User: The target is a heat-shock protein from Candidatus Aerophobetes.

Target sequence: MAKKKDKVMVFPTVCAYHDEKDENLIIEVELPGVKKKDLKLEMTDEGFCASGERADSIYQACYSFLHEITLDEAKAKFDSGLLTITVPFQKPAKPKEIIIE

Starting nanobody: QVQLQESGGGLVQAGGSLRLSCAASGYTQAADISAWYRQAPGKEREFVAAIITFGTAYYADSVKGRFTISRDNAKNTVYLQMNSLKPEDTAVYYCAAFDFYPARETTYWGQGTQVTVSS

This is the structural model for those sequences.
């Protein structure tokens, strides 16, 4: 097929939720028609971006973490157009009573 | 209101270099994706380069190795360094900014700057 020279910017859907034990942040990015070899995932302590290039588009999906996470233990898999990222939380600190004066 | 303004265009001989700038005014957060497009007379607009949030850059095949996109978020300015220019690079160059956050896609376009490459 003829390749168009114009590319559009696409922001894929990102869904994030906690697993049942509240130990991991699970993030799902819907990337229909994207091949694993064309997908780049970059992550820091503060968030991630998934990005890549298709014939007629450049896509980016980013997410900012709301909780402290364990970056070194993050895992990602890509299957059938769905990127699934599992990021463990750091162990939550115990609640503290804040004294009101 | 956010406005994008390109500068740095002009006439240059083949093999020469130009650096385009795209300054944002009306203050906004740094764009999620910043990009350059170009349109020659009688042709469809074509993608040139983009830089995404974490700084990965993408280029059209026709400019790879010759053009470099960069961004200075502190100045809200995006650059396109164009080296080894060819007559086929002659076009009006437009910068664009693409934002998704907060929860709504917004696209801003500049007015364009002319680049003319003579043989």
């Amino acid at each position: 097929m003829a390749k168009k020279k114009d590319k559009v910017m696409v922001f894929p859907t990102v869904c994030a939720y906690h697993d049942e034990k509240d130990e991991n942040l699970i993030i799902e990015v819907e990337l229909p028609g994207v091949k694993k070899k064309d997908l780049k995932l970059e992550m820091t302590d503060e968030g991630f971006c998934a990005s890549g290039e298709r014939a007629d588009s450049i896509y980016q999906a980013c997410y900012s973490f709301l909780h402290e996470i364990t970056l070194d233990e993050a895992k990602a898999k890509f299957d059938s157009g769905l990127l699934t990222i599992t990021v463990p939380f750091q162990k939550p600190a115990k609640p503290k009573e804040i004294i009101i004066e | 209101q956010v406005q994008l303004q390109e500068s740095g265009g002009g006439l240059v001989q083949a093999g020469g270099s130009l650096r385009l700038s795209c300054a944002a005014s009306g203050y906004t957060q740094a764009a999620d994706i910043s990009a350059w497009y170009r349109q020659a007379p009688g042709k469809e607009r074509e993608f040139v380069a983009a830089i995404i949030t974490f700084g990965t850059a993408y280029y059209a095949d026709s400019v790879k190795g010759r053009f470099t996109i960069s961004r200075d978020n502190a100045k809200n300015t995006v650059y396109l360094q164009m080296n080894s220019l060819k007559p086929e690079d002659t076009a009006v160059y437009y910068c664009a900014a693409f934002d998704f956050y907060p929860a709504r896609e917004t696209t801003y376009w500049g007015q364009g700057t002319q680049v003319t490459v003579s043989s």

All structures and binding outcomes here are computed predictions, not measurements.

Numbering each chain sequentially, what does I33P/T56Y do?

Advisor: Ile33 in CDR1 rests against the target's Met9, Phe11 and Gln60, while Thr56 in CDR2 hydrogen-bonds to target Lys40 and Glu42. The variant is predicted to bind worse, so the start remains the parent sequence. No reliable pose emerges. Proline may distort the loop, or tyrosine may be too long for threonine's bonds.

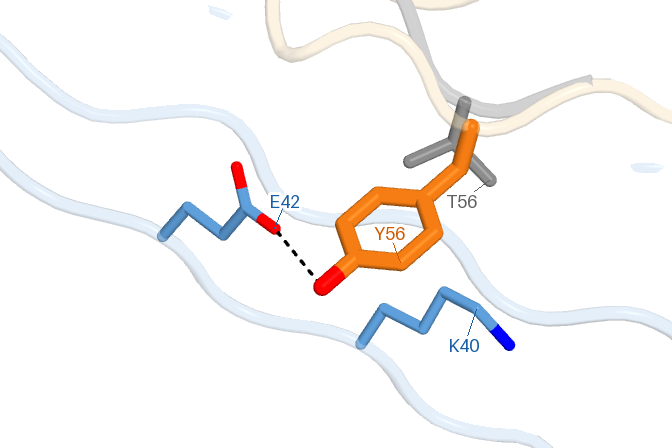
T56Y is shown with the old side chain gray, the new one orange, and target Lys40 and Glu42 blue. Each close-up shows one of several predicted models, with close polar atoms joined by dashes; a bond that most other predictions lack is treated as absent in the text.

User: What about I52S/F54N?

Advisor: In CDR2, Ile52 only grazes target Ser51, Ile58 and Gln60, whereas Phe54 lies across target Glu42, Thr44, Phe48 and Cys49. The pair is far inferior by the score, and the model cannot place it confidently. Losing the ring's broad contact is a plausible cause, though the edits are not separated.

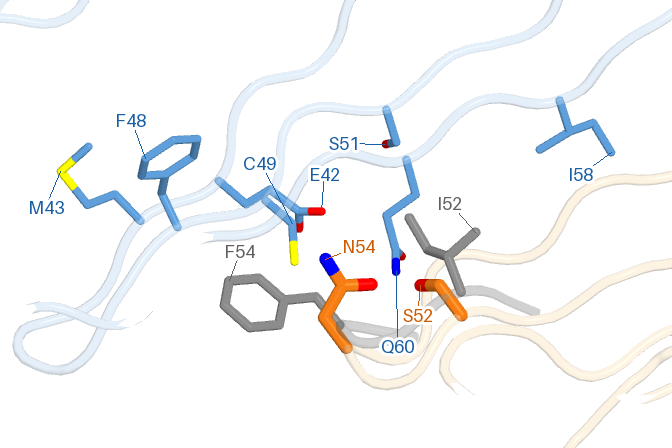
I52S/F54N is overlaid on the parent pose near target Glu42, Phe48, Cys49 and Ser51.

User: And Y58H?

Advisor: Tyr58 in CDR2 hydrogen-bonds to target Ser51 and covers target Gly52, Glu53 and Ile58. With histidine, the nanobody is much less likely to bind, by the model. Its pose is uncertain, but the shorter side chain probably cannot reach where tyrosine's hydroxyl does.

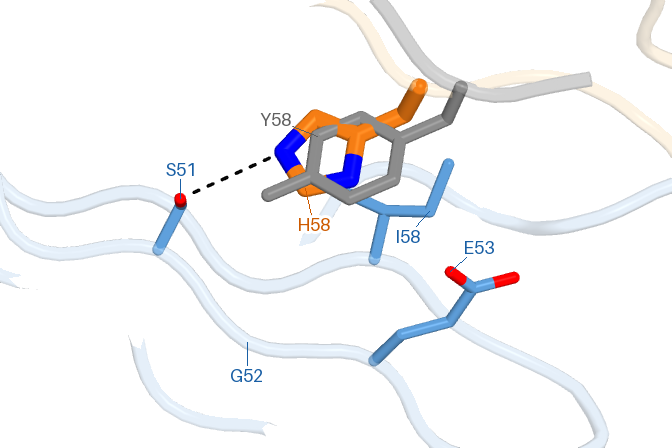
Y58H appears beside target Ser51, Gly52, Glu53 and Ile58.

User: How does I33R fare?

Advisor: This replaces the isoleucine touching target Met9, Phe11 and Gln60. It is computed to be strongly unfavorable, with no dependable pose. A long, charged side chain likely suits this largely nonpolar patch poorly.

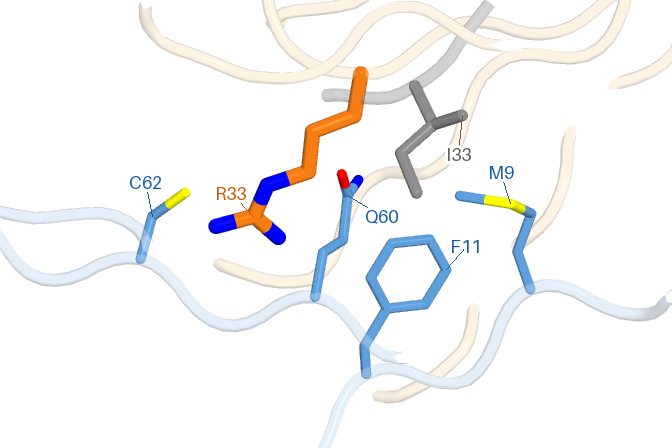
I33R is shown with target Met9, Phe11, Gln60 and Cys62.

User: What happens with Y58R?

Advisor: The binder gives up the tyrosine that bonds to target Ser51 and leans on target Ile58, and is predicted to bind far worse. No clear placement emerges. Although arginine could in principle pair with target Glu53, the site seems to prefer tyrosine's flat ring and hydroxyl.

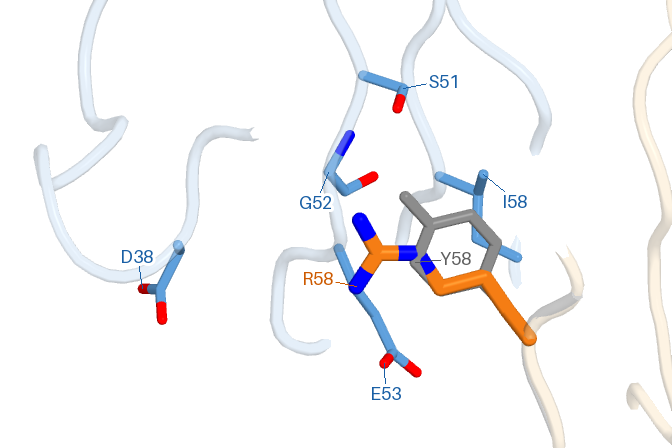
Y58R is overlaid on the parent pose near target Ser51, Glu53 and Ile58.

User: And T53W?

Advisor: Thr53 in CDR2 touches target Cys49 and Cys62 and hydrogen-bonds to target Gln60. Tryptophan is inferior by the score. The pose is unresolved, though the bulky indole may crowd the target's strands.

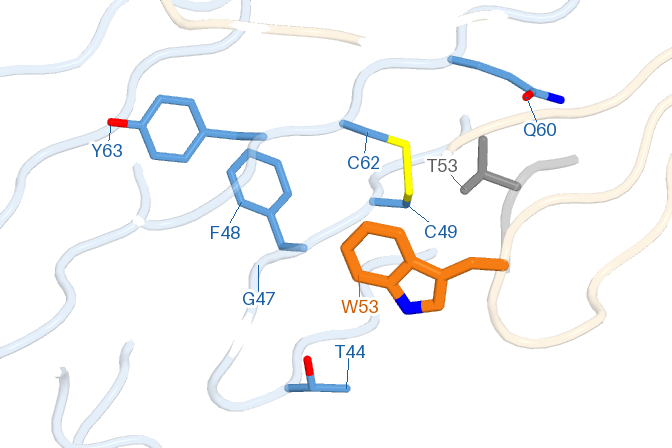
T53W appears with target Cys49, Gln60 and Cys62.

User: What does I52N do?

Advisor: Binder Ile52 makes only glancing contact with target Ser51, Ile58 and Gln60. The variant is predicted to bind far better and becomes the parent sequence. Asn52 hydrogen-bonds to target Glu42 and touches target Cys49, suggesting that an amide suits this partly polar spot.

The pose also shifts. Binder Ile33, Ala50 and Tyr58 gain packing against target Cys62, Met9 and Ser51, respectively. Binder Asp32 and Ile33 leave target Phe11, and framework Tyr37 loses its bond to the backbone of target Lys7.

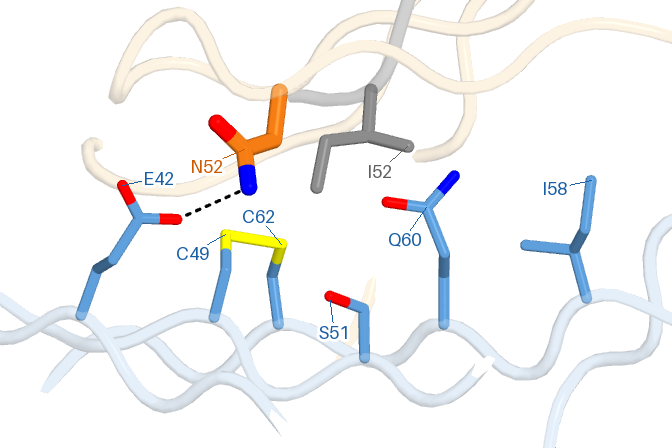
I52N is shown among target Glu42, Cys49, Ser51 and Gln60.

User: What about N52T?

Advisor: This removes the asparagine contacting target Glu42 and Cys49. The edit is computed to be highly unfavorable, so Asn52 stays. Threonine merely brushes target Ser51 and Gln60, and the pose shifts, restoring some starting contacts but undoing the packing just gained. Its short, branched side chain probably lacks the amide's polar reach.

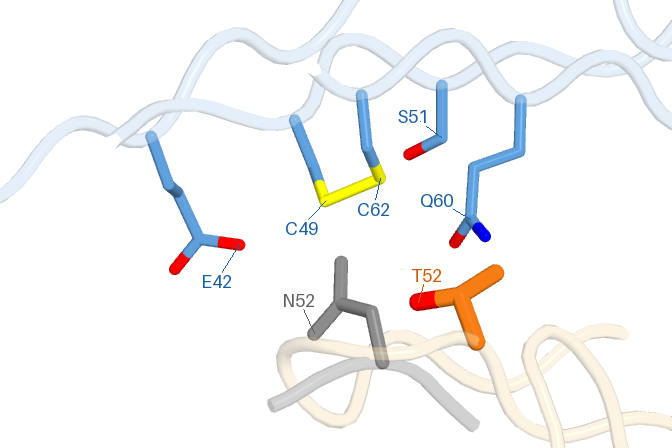
N52T appears with target Glu42, Cys49, Ser51 and Gln60.

User: And A50Y?

Advisor: Ala50 in CDR2 sits against target Met9. By the model, the variant is much less likely to bind. Tyrosine keeps that contact, reaches target Ile58 and hydrogen-bonds to target Gln60. However, binder Phe47 and Tyr58 lose contact with those two residues, respectively, and binder Thr56 loses its bond to target Lys40. The large ring seems to gain contacts at its neighbors' expense.

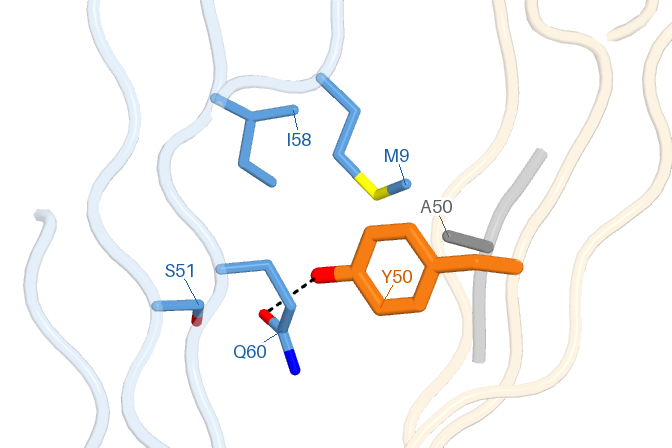
A50Y is shown beside target Met9, Ile58 and Gln60.

User: How does F100Y compare?

Advisor: Phe100 in CDR3 contacts target Phe11 and Cys62. The score is essentially unchanged, and the parent sequence keeps phenylalanine. Tyrosine holds only the Phe11 contact, which may be the one that matters. Binder Asn52 also loses its bond to target Glu42, so that bond alone may not explain asparagine's advantage.

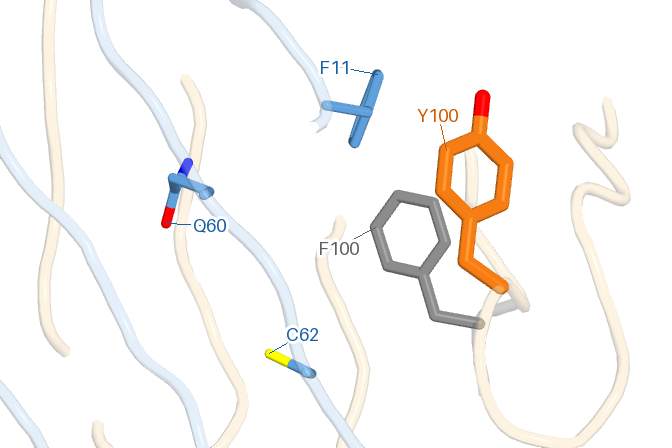
F100Y appears with target Phe11, Gln60 and Cys62.

User: What about I33V?

Advisor: Binder Ile33 now touches target Met9, Gln60 and Cys62. The variant is predicted to bind about equally well and is not carried forward. Valine loses Cys62 but retains the other two, so a smaller branched hydrophobic residue appears sufficient.

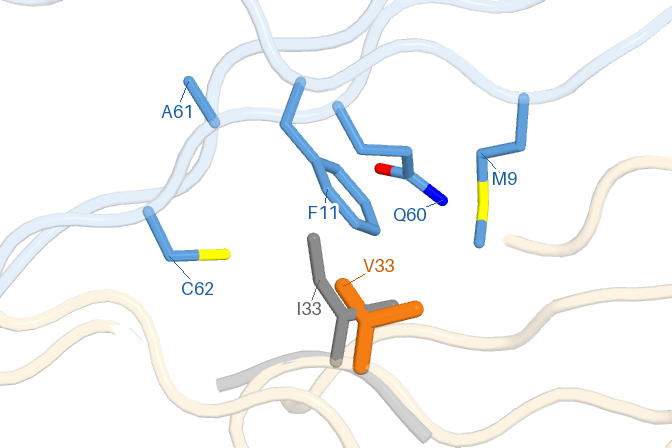
I33V is shown near target Met9, Gln60 and Cys62.

User: And F54I?

Advisor: Binder Phe54 spans target Glu42, Met43, Thr44, Phe48 and Cys49. Isoleucine is far inferior by the score and yields no trustworthy pose. Hydrophobicity alone apparently cannot replace a flat ring over these strands.

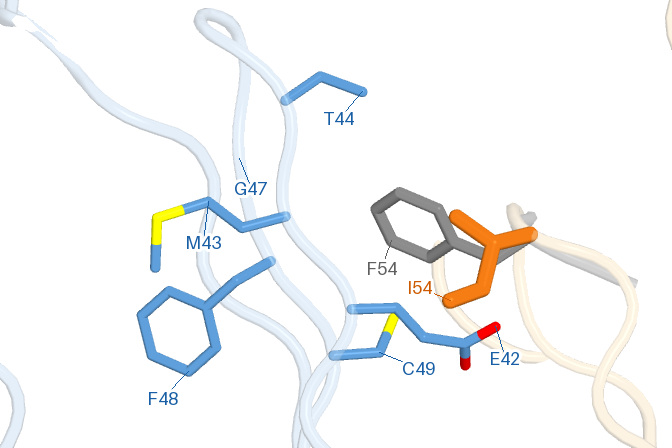
F54I is overlaid on the parent pose near target Glu42, Thr44, Phe48 and Cys49.

User: What happens with N52S?

Advisor: In the parent sequence, Asn52 meets target Glu42 and Cys49. Serine is computed to be very unfavorable, and its placement is uncertain. As with threonine, a small hydroxyl side chain seems unable to substitute for the longer amide.

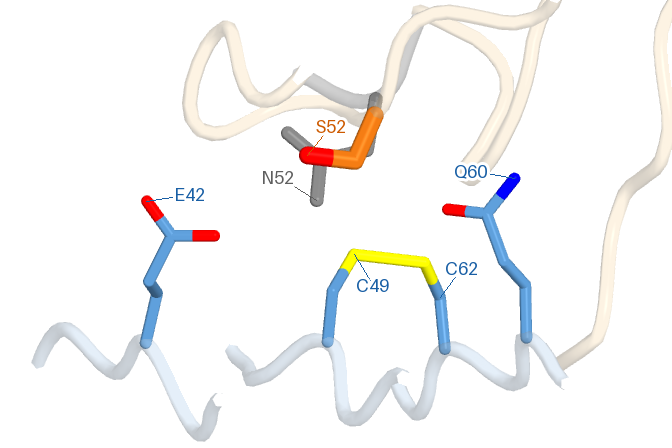
N52S is overlaid on the parent pose beside target Glu42 and Cys49.

User: What does P102G do?

Advisor: Pro102 in CDR3 rests on target Tyr63, Ser64 and Leu66. The variant is more likely to bind, by the model, and becomes the parent sequence. Gly102 forms a backbone-to-backbone hydrogen bond with target Ser64. Binder Phe100 gains a backbone bond to that serine and contact with target Ala61, while binder Ala103 reaches target Val14. Binder Asn52 loses its bond to target Glu42.

Glycine has the backbone NH and flexibility that proline lacks, which probably lets the loop settle along the target strand.

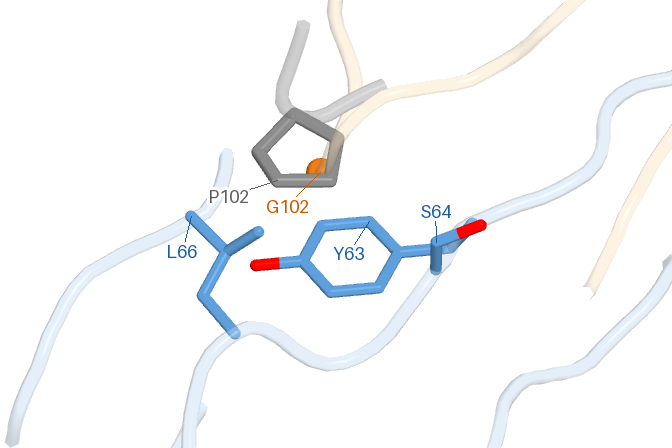
P102G appears with target Tyr63, Ser64 and Leu66.

User: How about D32R/E105R?

Advisor: Asp32 in CDR1 skims target Cys49 and Cys62, and Glu105 in CDR3 lies against target Phe11. The pair is superior by the score, and both edits enter the parent sequence. Arg32 hardly reaches target Cys62, Arg105 still contacts target Phe11, and binder Ala31 trades a backbone bond to target Ser64 for packing. These contacts do not explain the gain, and neither edit can be credited alone.

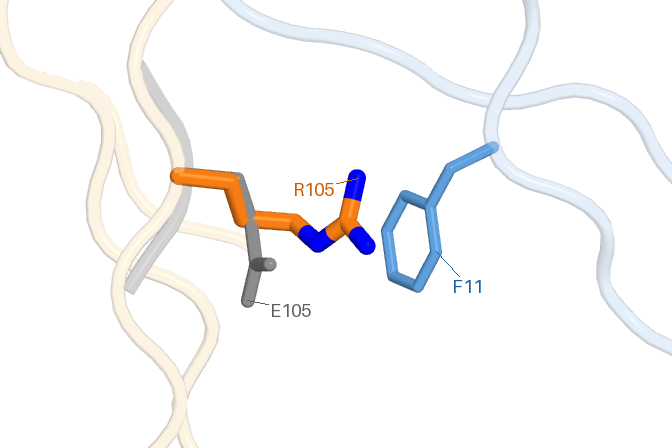
E105R is shown beside target Phe11.

User: And F100N/G102I?

Advisor: Binder Phe100 touches target Phe11, Ala61 and Cys62, and both it and Gly102 make backbone bonds to target Ser64. The variant is predicted to bind worse, so the parent sequence stands. Asn100 bonds to the backbones of target Cys62 and Ser64 but leaves Phe11. Ile102 touches target Ala16 and Tyr63 without glycine's bonds, and binder Ala103 loses target Val14 and Tyr63. The new contacts apparently do not offset these losses, though either edit could be responsible.

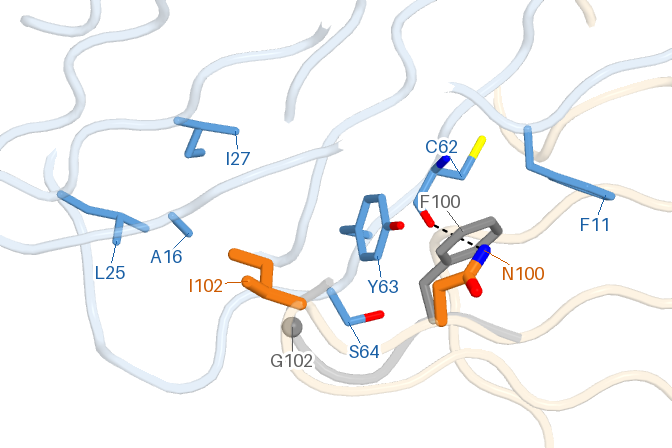
F100N/G102I appears with target Phe11, Ala16, Cys62, Tyr63 and Ser64.

User: Which variant ranks highest, and what does this target want from a binder?

Advisor: D32R/I52N/P102G/E105R ranks highest and is predicted to bind far better than the start.

Its sequence: QVQLQESGGGLVQAGGSLRLSCAASGYTQAARISAWYRQAPGKEREFVAAINTFGTAYYADSVKGRFTISRDNAKNTVYLQMNSLKPEDTAVYYCAAFDFYGARRTTYWGQGTQVTVSS

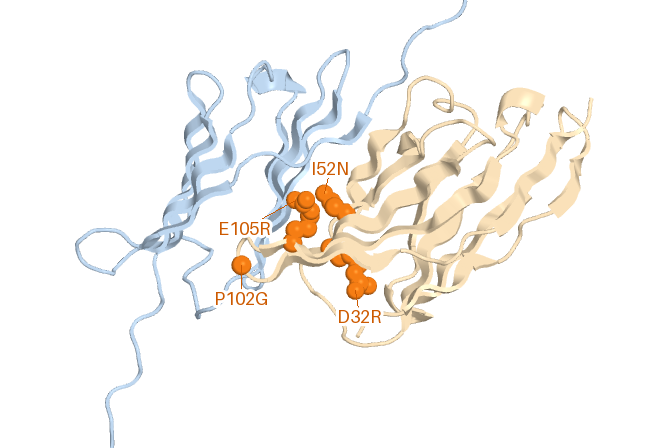
The whole complex shows the target pale blue, the binder pale orange and the side chains that differ from the start as orange spheres.

The predictions favor a CDR2 fitted closely to the target's strands: small Ala50 against Met9, the Asn52 amide beside Cys49, aromatic Phe54 across Glu42 to Thr44, and Tyr58 bonding to Ser51. Binder Thr56 bonds to target Lys40 and Glu42, though its contribution is not isolated.

Around target Met9 and Phe11, they favor nonpolar cover from isoleucine or valine at binder position 33 and an aromatic ring at 100, alongside binder Phe47 and Phe98. They also favor glycine at 102, pairing with the backbone of target Ser64, and the arginines at 32 and 105 taken together. They weigh against arginine at 33, bulky rings at 50 or 53, isoleucine or short hydroxyl side chains at 52, losing the ring at 54, and histidine or arginine at 58.